The starting design is a 79-residue minibinder directed at cytochrome c from a Myxococcales bacterium. Every structure and binding effect described here is predicted by computation, and none is measured at the bench.

Target sequence: MNKSLFVALLATGCFGASPAERARAADIASLAADPSRGRDLYLEACAVCHGDLGEGASGPDLADASALDADEVVLLLMWGPRSMPSFETWPDQDLADVTSWVREGR

Starting binder: GPEEITEEDRREVRELMKELRKYGKAFKAVPDPEIMDLLTYFINEANKYRGSKEKSEVLSVKELRELFEKIMRKLEEAQ

In silico complex, binder last:
Amino acid sequence: MNKSLFVALLATGCFGASPAERARAADIASLAADPSRGRDLYLEACAVCHGDLGEGASGPDLADASALDADEVVLLLMWGPRSMPSFETWPDQDLADVTSWVREGR
Amino acid sequence: GPEEITEEDRREVRELMKELRKYGKAFKAVPDPEIMDLLTYFINEANKYRGSKEKSEVLSVKELRELFEKIMRKLEEAQ
């Protein structure tokens, strides 16, 4: 169930993503990421809904995030599906760092 | 310039986000759609402070603080 919801939200975002958004996400995915800095950003901006360890709270758990490629997670963050806030205004390096922690650093 | 977001403004918004984090369990315990809509709106507007340069692109810190207080009042009323 959790995987299906998370993947379904990404699929919706990918359907609507512009060529510019996809190019930005690919560029971000190619950056050298700092997962320790990503953890700090996550705790500041994401944990209120997803829990300090991605275990879920008012938002879904993130257990299946490692099944997504980095650019797919970035697209989800930029788009802000359903009731999730959009992070498109964040600097590229911030998005790279938080993505690395969400996918692998937990 | 007076039209640009200051580092003090960015710090104040970051502090509001840190304070908000303290209430994660309360938000989970109160599944109120109105509260969750306000929370999402608050975080959307706070996120703009990380990338934007001009005050015209964001809600003011005062407006964000008022929104934060509104969310807290509704959370208290719902508990």

The binder meets the target with two helices. Along helix 1, its R14, M17, F27 and K28 rest against target E44, A45, V48 and A57, respectively. Binder R21 lies against target L43 and forms a salt bridge with target D52.

Helix 2 mostly faces target loops. Binder M36 touches target S58, while binder T40, I43 and N44 gather around target P85, with T40 and N44 hydrogen bonding to the target backbone at S83 and S86. Further along, binder N47 engages the target's S86, F87, T89 and W90, binder R50 sits among the target's R37, E44, W90 and D94, and binder G51 shares a backbone hydrogen bond with target T89.

Each trial is compared with the baseline, the best design up to that point.

## Trial 1: position 36

Changing M to H at position 36 underperforms in silico. The methionine, on helix 2, leans on target S58. Histidine keeps that contact and adds hydrogen bonds to target S58 and the backbone of target S83. Elsewhere, binder K28 gains a hydrogen bond to the backbone of target G56, and binder T40 meets target M84. These gains do not explain the result, and the baseline stands.

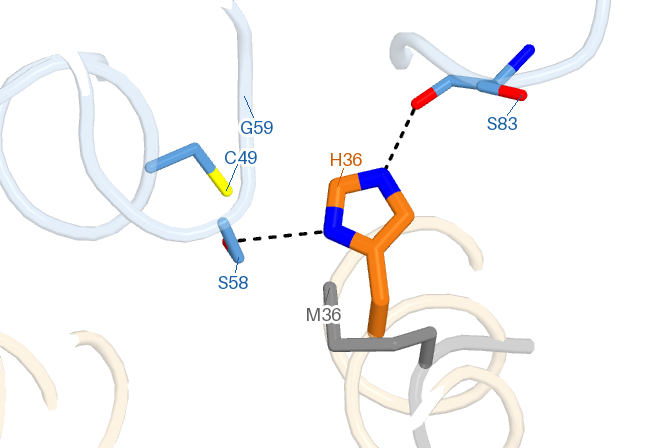
M (gray) to H (orange) at binder position 36, with target C49, S58, G59 and S83 in blue. The close-ups each come from a single predicted structure, whose polar contacts are dashed; only those that persist from model to model count as bonds in the text.

## Trial 2: position 28

K to R at position 28 is predicted to be very harmful. The lysine on helix 1 lies against target A57, whereas the arginine variant cannot be placed reliably on the target. Both residues are positive, so the difficulty may be the bulk or shape of arginine's broad guanidinium group.

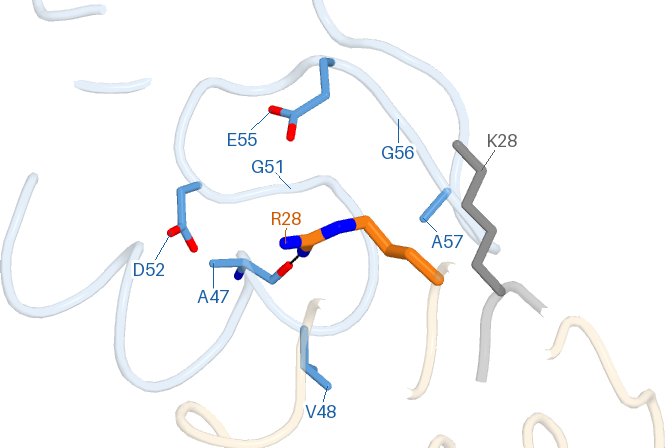
K to R at binder position 28, near target E55, G56 and A57.

## Trial 3: position 50

With R to I at position 50, the design is far inferior by the score. This helix 2 arginine forms salt bridges with target E44 and D94 and rests on target W90, despite the like charge of target R37 nearby. The isoleucine variant has no dependable binding geometry. A short hydrocarbon side chain cannot pair with either acid, which is a likely cause.

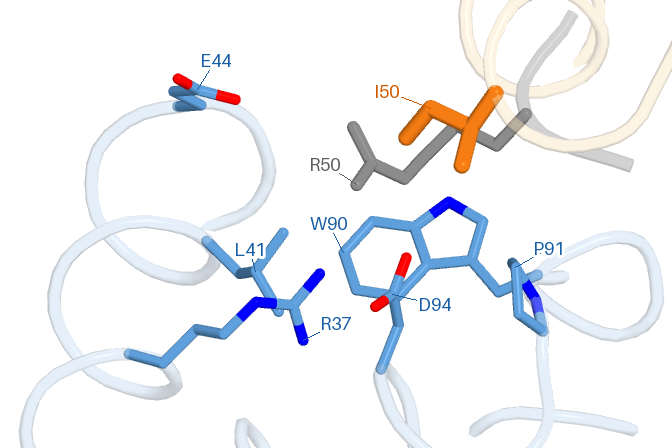
R to I at binder position 50, among target R37, E44, W90 and D94.

## Trial 4: position 47

N to Q at position 47 underperforms badly in silico. From helix 2, the asparagine hydrogen bonds to target W90 and the backbone of target S86, nestles against target F87 and W90, and bonds through its own backbone to target T89. Glutamine offers the same amide one carbon further out, yet the modelled complex becomes uncertain. The site seems to depend on exact reach.

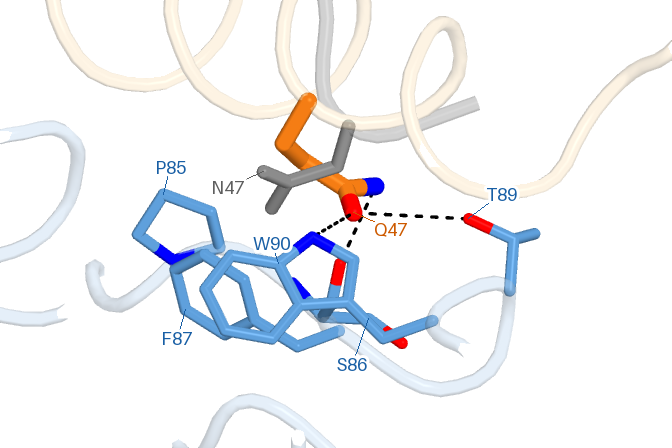
N to Q at binder position 47, beside target S86, F87, T89 and W90.

## Trial 5: position 27

The change from F to V at position 27 is predicted to do substantial harm. The phenylalanine ring extends from helix 1 to target V48, making a hydrophobic contact. Valine loses it and only grazes target S58. Although also hydrophobic, valine is probably too short to span the gap.

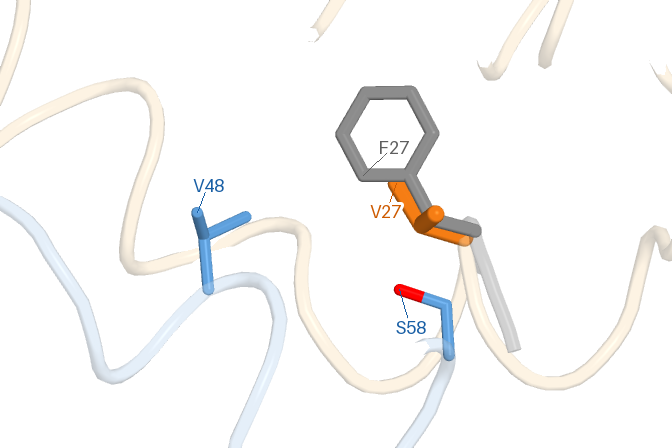
F to V at binder position 27, with target V48 and S58.

## Trial 6: position 24

G to S at position 24 outperforms the baseline in silico. Glycine, on helix 1, has only marginal contact with target V48. Serine fits against that residue and hydrogen bonds to its backbone, apparently filling a small space while supplying a polar partner for the main chain. Serine is also generally less costly than glycine within a helix. S24 is carried forward.

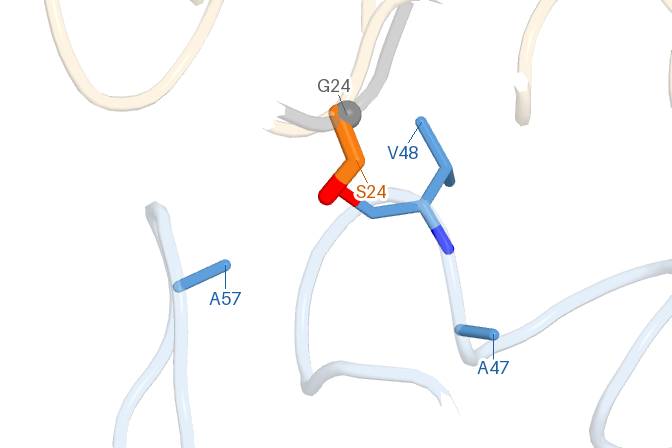
G to S at binder position 24, near target A47, V48 and A57.

## Trial 7: position 17

M to L at position 17 is inferior by the score to the baseline, which now includes S24. Methionine on helix 1 contacts target A45. Leucine meets target E44 instead, and binder R14 gains contact and a salt bridge with that same glutamate. The flexible, unbranched methionine may reach the alanine in a way leucine cannot, a loss the new salt bridge seems not to repay.

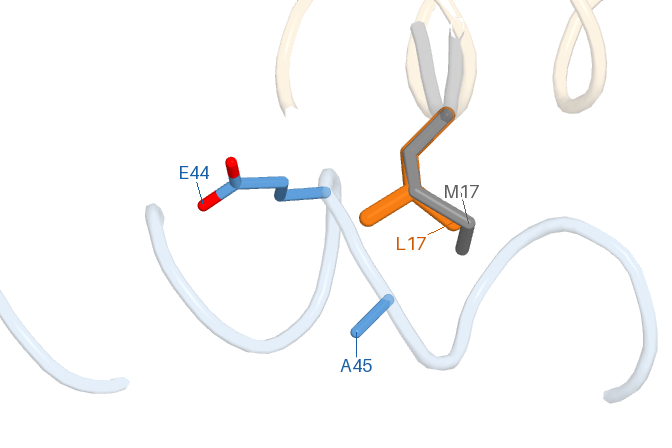
M to L at binder position 17, beside target E44 and A45.

## Trial 8: position 50

Changing R to T at position 50 underperforms by a wide margin in silico. Threonine stays against target W90, hydrogen bonds to it and also touches target P91, but arginine's salt bridges to target E44 and D94 are gone. This suggests that charge pairing is worth more here than extra contact around the tryptophan.

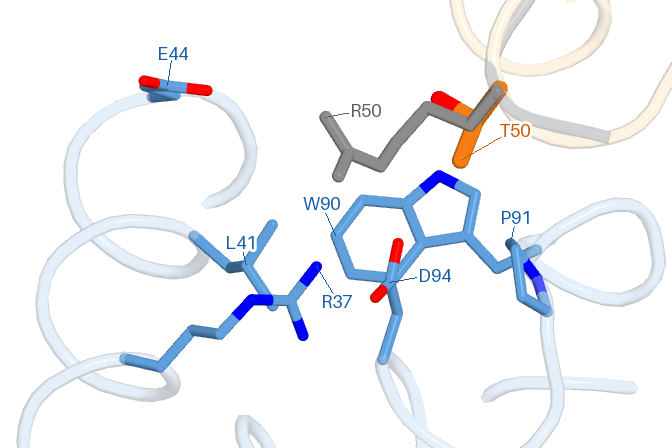
R to T at binder position 50, with target E44, W90, P91 and D94.

## Trial 9: position 20

L to I at position 20 is predicted to be harmful. Either side chain merely brushes target V48, so the contacts offer no explanation. Isoleucine branches closer to the backbone and might suit helix 1 or the binder's own packing less well.

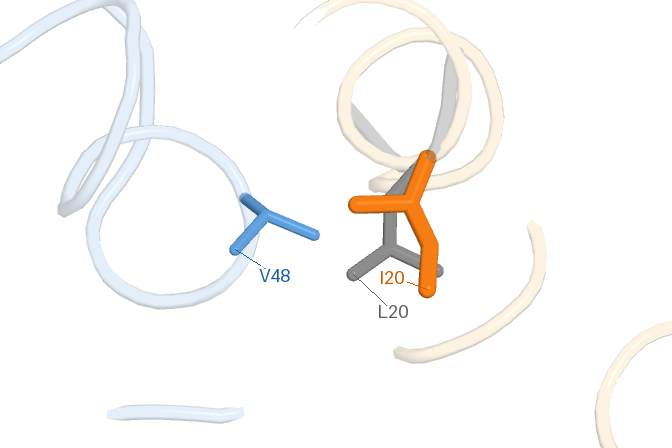
L to I at binder position 20, near target V48.

## Trial 10: position 47

After N to L at position 47, the design is greatly inferior by the score, and its placement on the target is unresolved. Leucine is close to asparagine in size, but its side chain cannot hydrogen bond to target W90 or the backbone of target S86. Taken with the glutamine result, this suggests that both polarity and length matter.

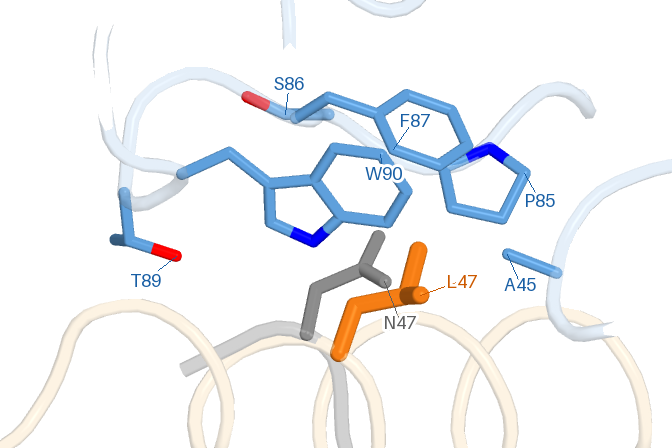
N to L at binder position 47, among target S86, F87, T89 and W90.

## Trial 11: position 27

F to H at position 27 underperforms severely in silico. Phenylalanine rests on target V48, while the histidine variant yields no trustworthy arrangement of the complex. Histidine retains a flat ring but is smaller and more polar. Since valine also fares poorly, the position appears to need size and hydrophobic character together.

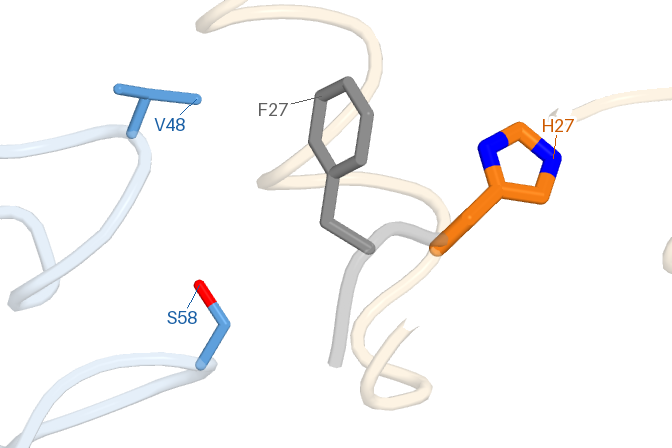
F to H at binder position 27, with the variant laid onto the earlier design's pose beside target V48 and S58.

## Trial 12: position 21

R to V at position 21 is predicted to be strongly harmful. The helix 1 arginine runs alongside target L43 and pairs with target D52. Valine makes only glancing contact with the target's L43, E44, A47 and V48. Binder S24 picks up a hydrogen bond to the backbone of target A47, but the lost salt bridge and looser fit probably outweigh it.

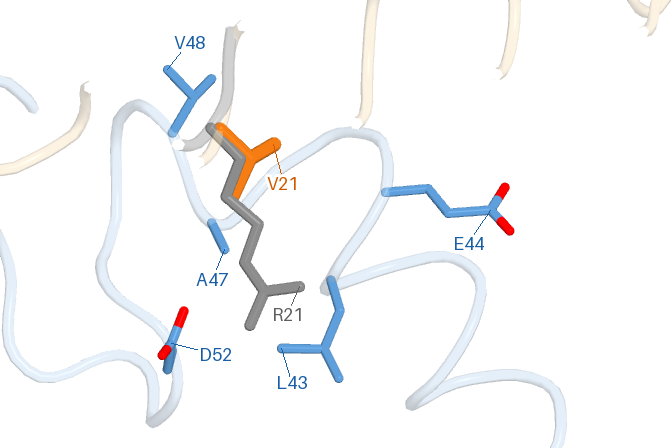
R to V at binder position 21, with target L43, E44, A47, V48 and D52.

## Trial 13: position 21

R to L at position 21 leaves the design far inferior by the score. Leucine settles against target A47 and V48 more fully than valine does, yet it gives up arginine's contacts with target L43 and D52. Nearby hydrophobic contact seems a poor substitute for a long side chain that carries positive charge to the aspartate.

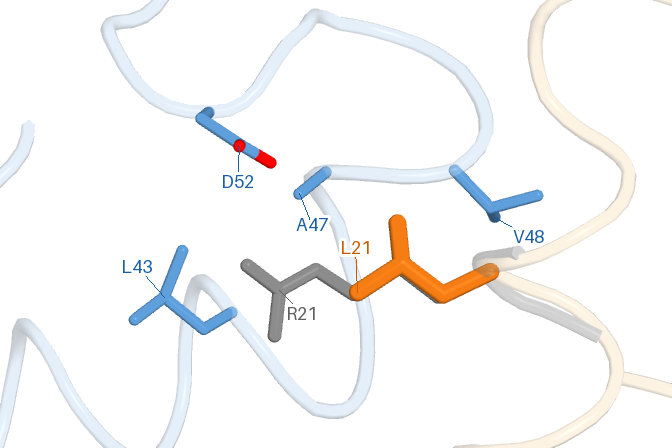
R to L at binder position 21, among target L43, A47, V48 and D52.

## Trial 14: position 47

The change from N to W at position 47 underperforms heavily in silico. No reliable model of the complex emerges, so the new contacts are unknown. The large indole plausibly cannot fit where asparagine tucks against the target's S86, F87 and W90, nor reproduce its hydrogen bonds.

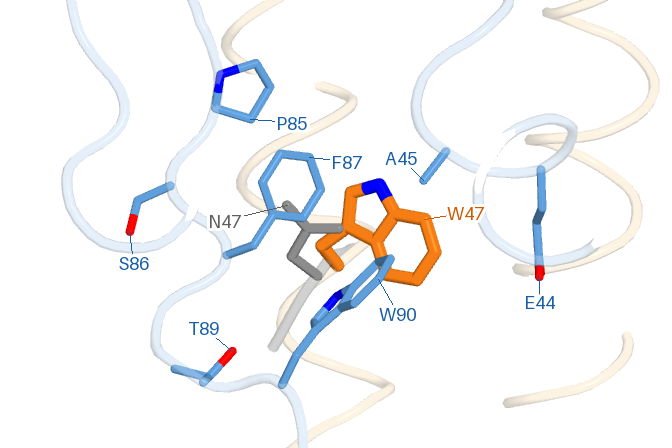
N to W at binder position 47, near target P85, S86, F87, T89 and W90.

## Trial 15: position 52

S to L at position 52 is predicted to be very helpful. The serine, in the loop after helix 2, has no lasting contact with the target. Leucine reaches target T89 and lies against it. Threonine has a methyl group as well as a hydroxyl, so the gain may come from covering nonpolar surface at the edge of the interface. L52 joins S24 in the baseline.

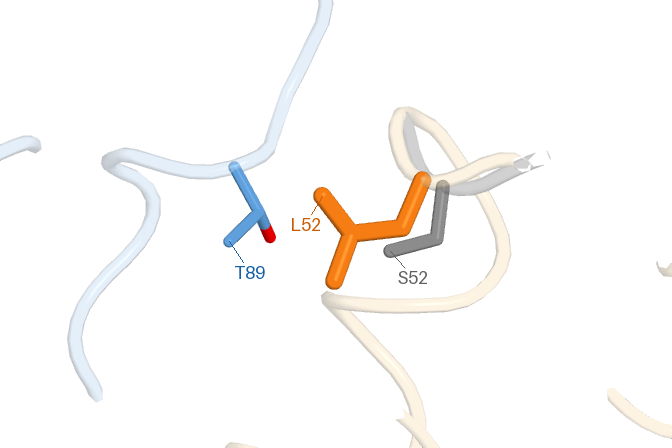
S to L at binder position 52, with target T89.

## Trial 16: position 36

M to H at position 36, made this time alongside S24 and L52, is far inferior by the score. Histidine preserves methionine's contact with target S58, touches target S83 and hydrogen bonds to its backbone. Binder R50 gains contact with target P91, but binder L52 loses its hold on target T89. That distant loss may be why the penalty is larger than in trial 1.

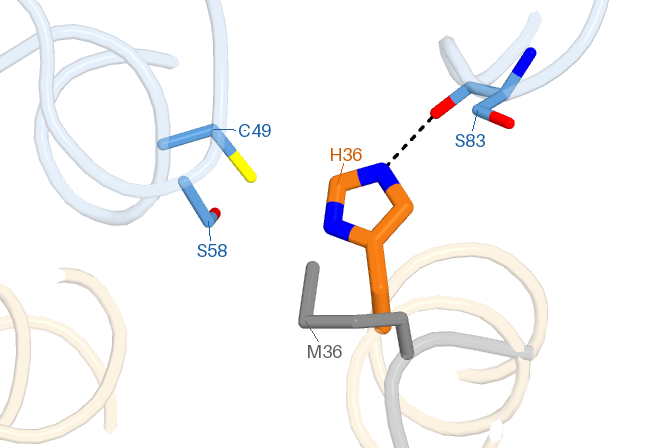
M to H at binder position 36, beside target C49, S58 and S83.

## Trial 17: position 50

With R to L at position 50, the design underperforms sharply in silico. Leucine keeps the contact with target W90 but forfeits the salt bridges to target E44 and D94, and binder L52 no longer rests on target T89. Isoleucine, threonine and leucine all remove the charge close to target R37, so any relief from repulsion appears small beside the lost attraction.

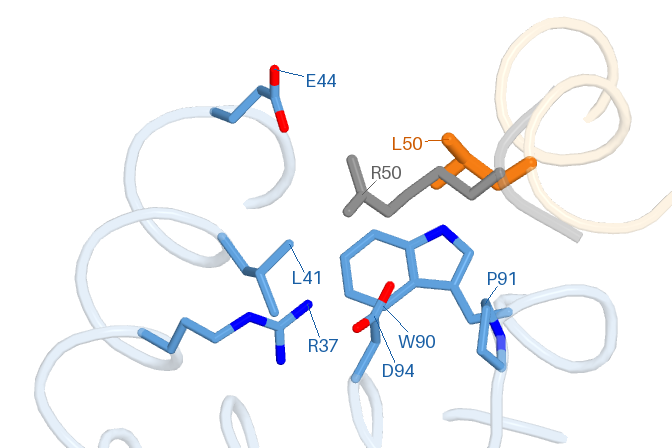
R to L at binder position 50, near target R37, E44, W90 and D94.

## Trial 18: position 36

M to N at position 36 is predicted to be highly harmful. Where methionine sits against target S58, the shorter asparagine hardly reaches it, while binder R50 adds a contact with target P91. Reduced contact with the serine cannot be the whole story at this position, because histidine keeps it and also fares poorly. Both replacements are more polar, so methionine's flexible, nonpolar chain may be what matters.

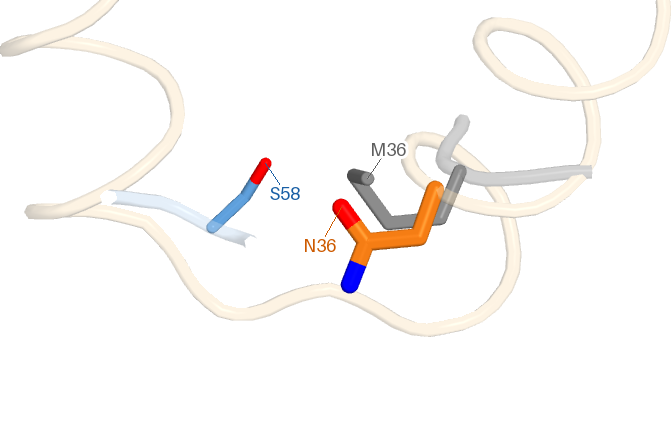
M to N at binder position 36, with target S58.

## The resulting design

The best design overall: GPEEITEEDRREVRELMKELRKYSKAFKAVPDPEIMDLLTYFINEANKYRGLKEKSEVLSVKELRELFEKIMRKLEEAQ

It carries G to S at position 24 and S to L at position 52, far outperforms the starting design in silico, and has a confidently predicted interface. Binder S24 rests on target V48 and hydrogen bonds to the target backbone at A47 and V48. Binder L52 lies against target T89, which also hydrogen bonds with the backbone of binder N47 and K48. Most starting contacts persist, though those of binder R14 and G51 no longer appear.

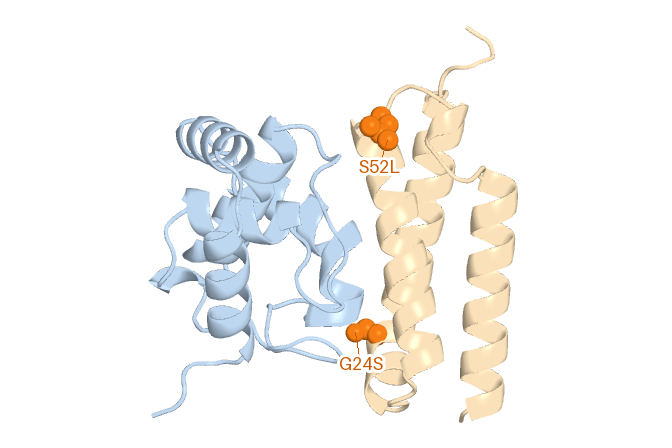
The whole final complex, with the target pale blue, the binder pale orange and the changed side chains, S24 and L52, as orange spheres.

## What this target wants from a binder

The predictions favor long, positive side chains opposite the target's acids: binder R21 for target D52, and binder R50 for target E44 and D94. At binder position 47 they favor asparagine, whose short amide fits between target S86 and W90. They also prefer a large hydrophobic ring at binder position 27 against target V48, and methionines at binder positions 17 and 36 against target A45 and S58. Binder T40, I43 and N44 surround target P85, though no trial tests them.

The predicted gains come where the binder has little contact to lose: a small hydrogen-bonding serine at position 24, facing the target backbone, and a hydrophobic leucine at position 52, facing target T89.

The predictions argue against trading binder R21 or R50 for uncharged residues, lengthening N47 or making it hydrophobic, shrinking F27, or putting polar residues at position 36. Even conservative changes to binder M17, L20 and K28 are disfavored, and extra hydrogen bonds alone do not guarantee better predicted binding.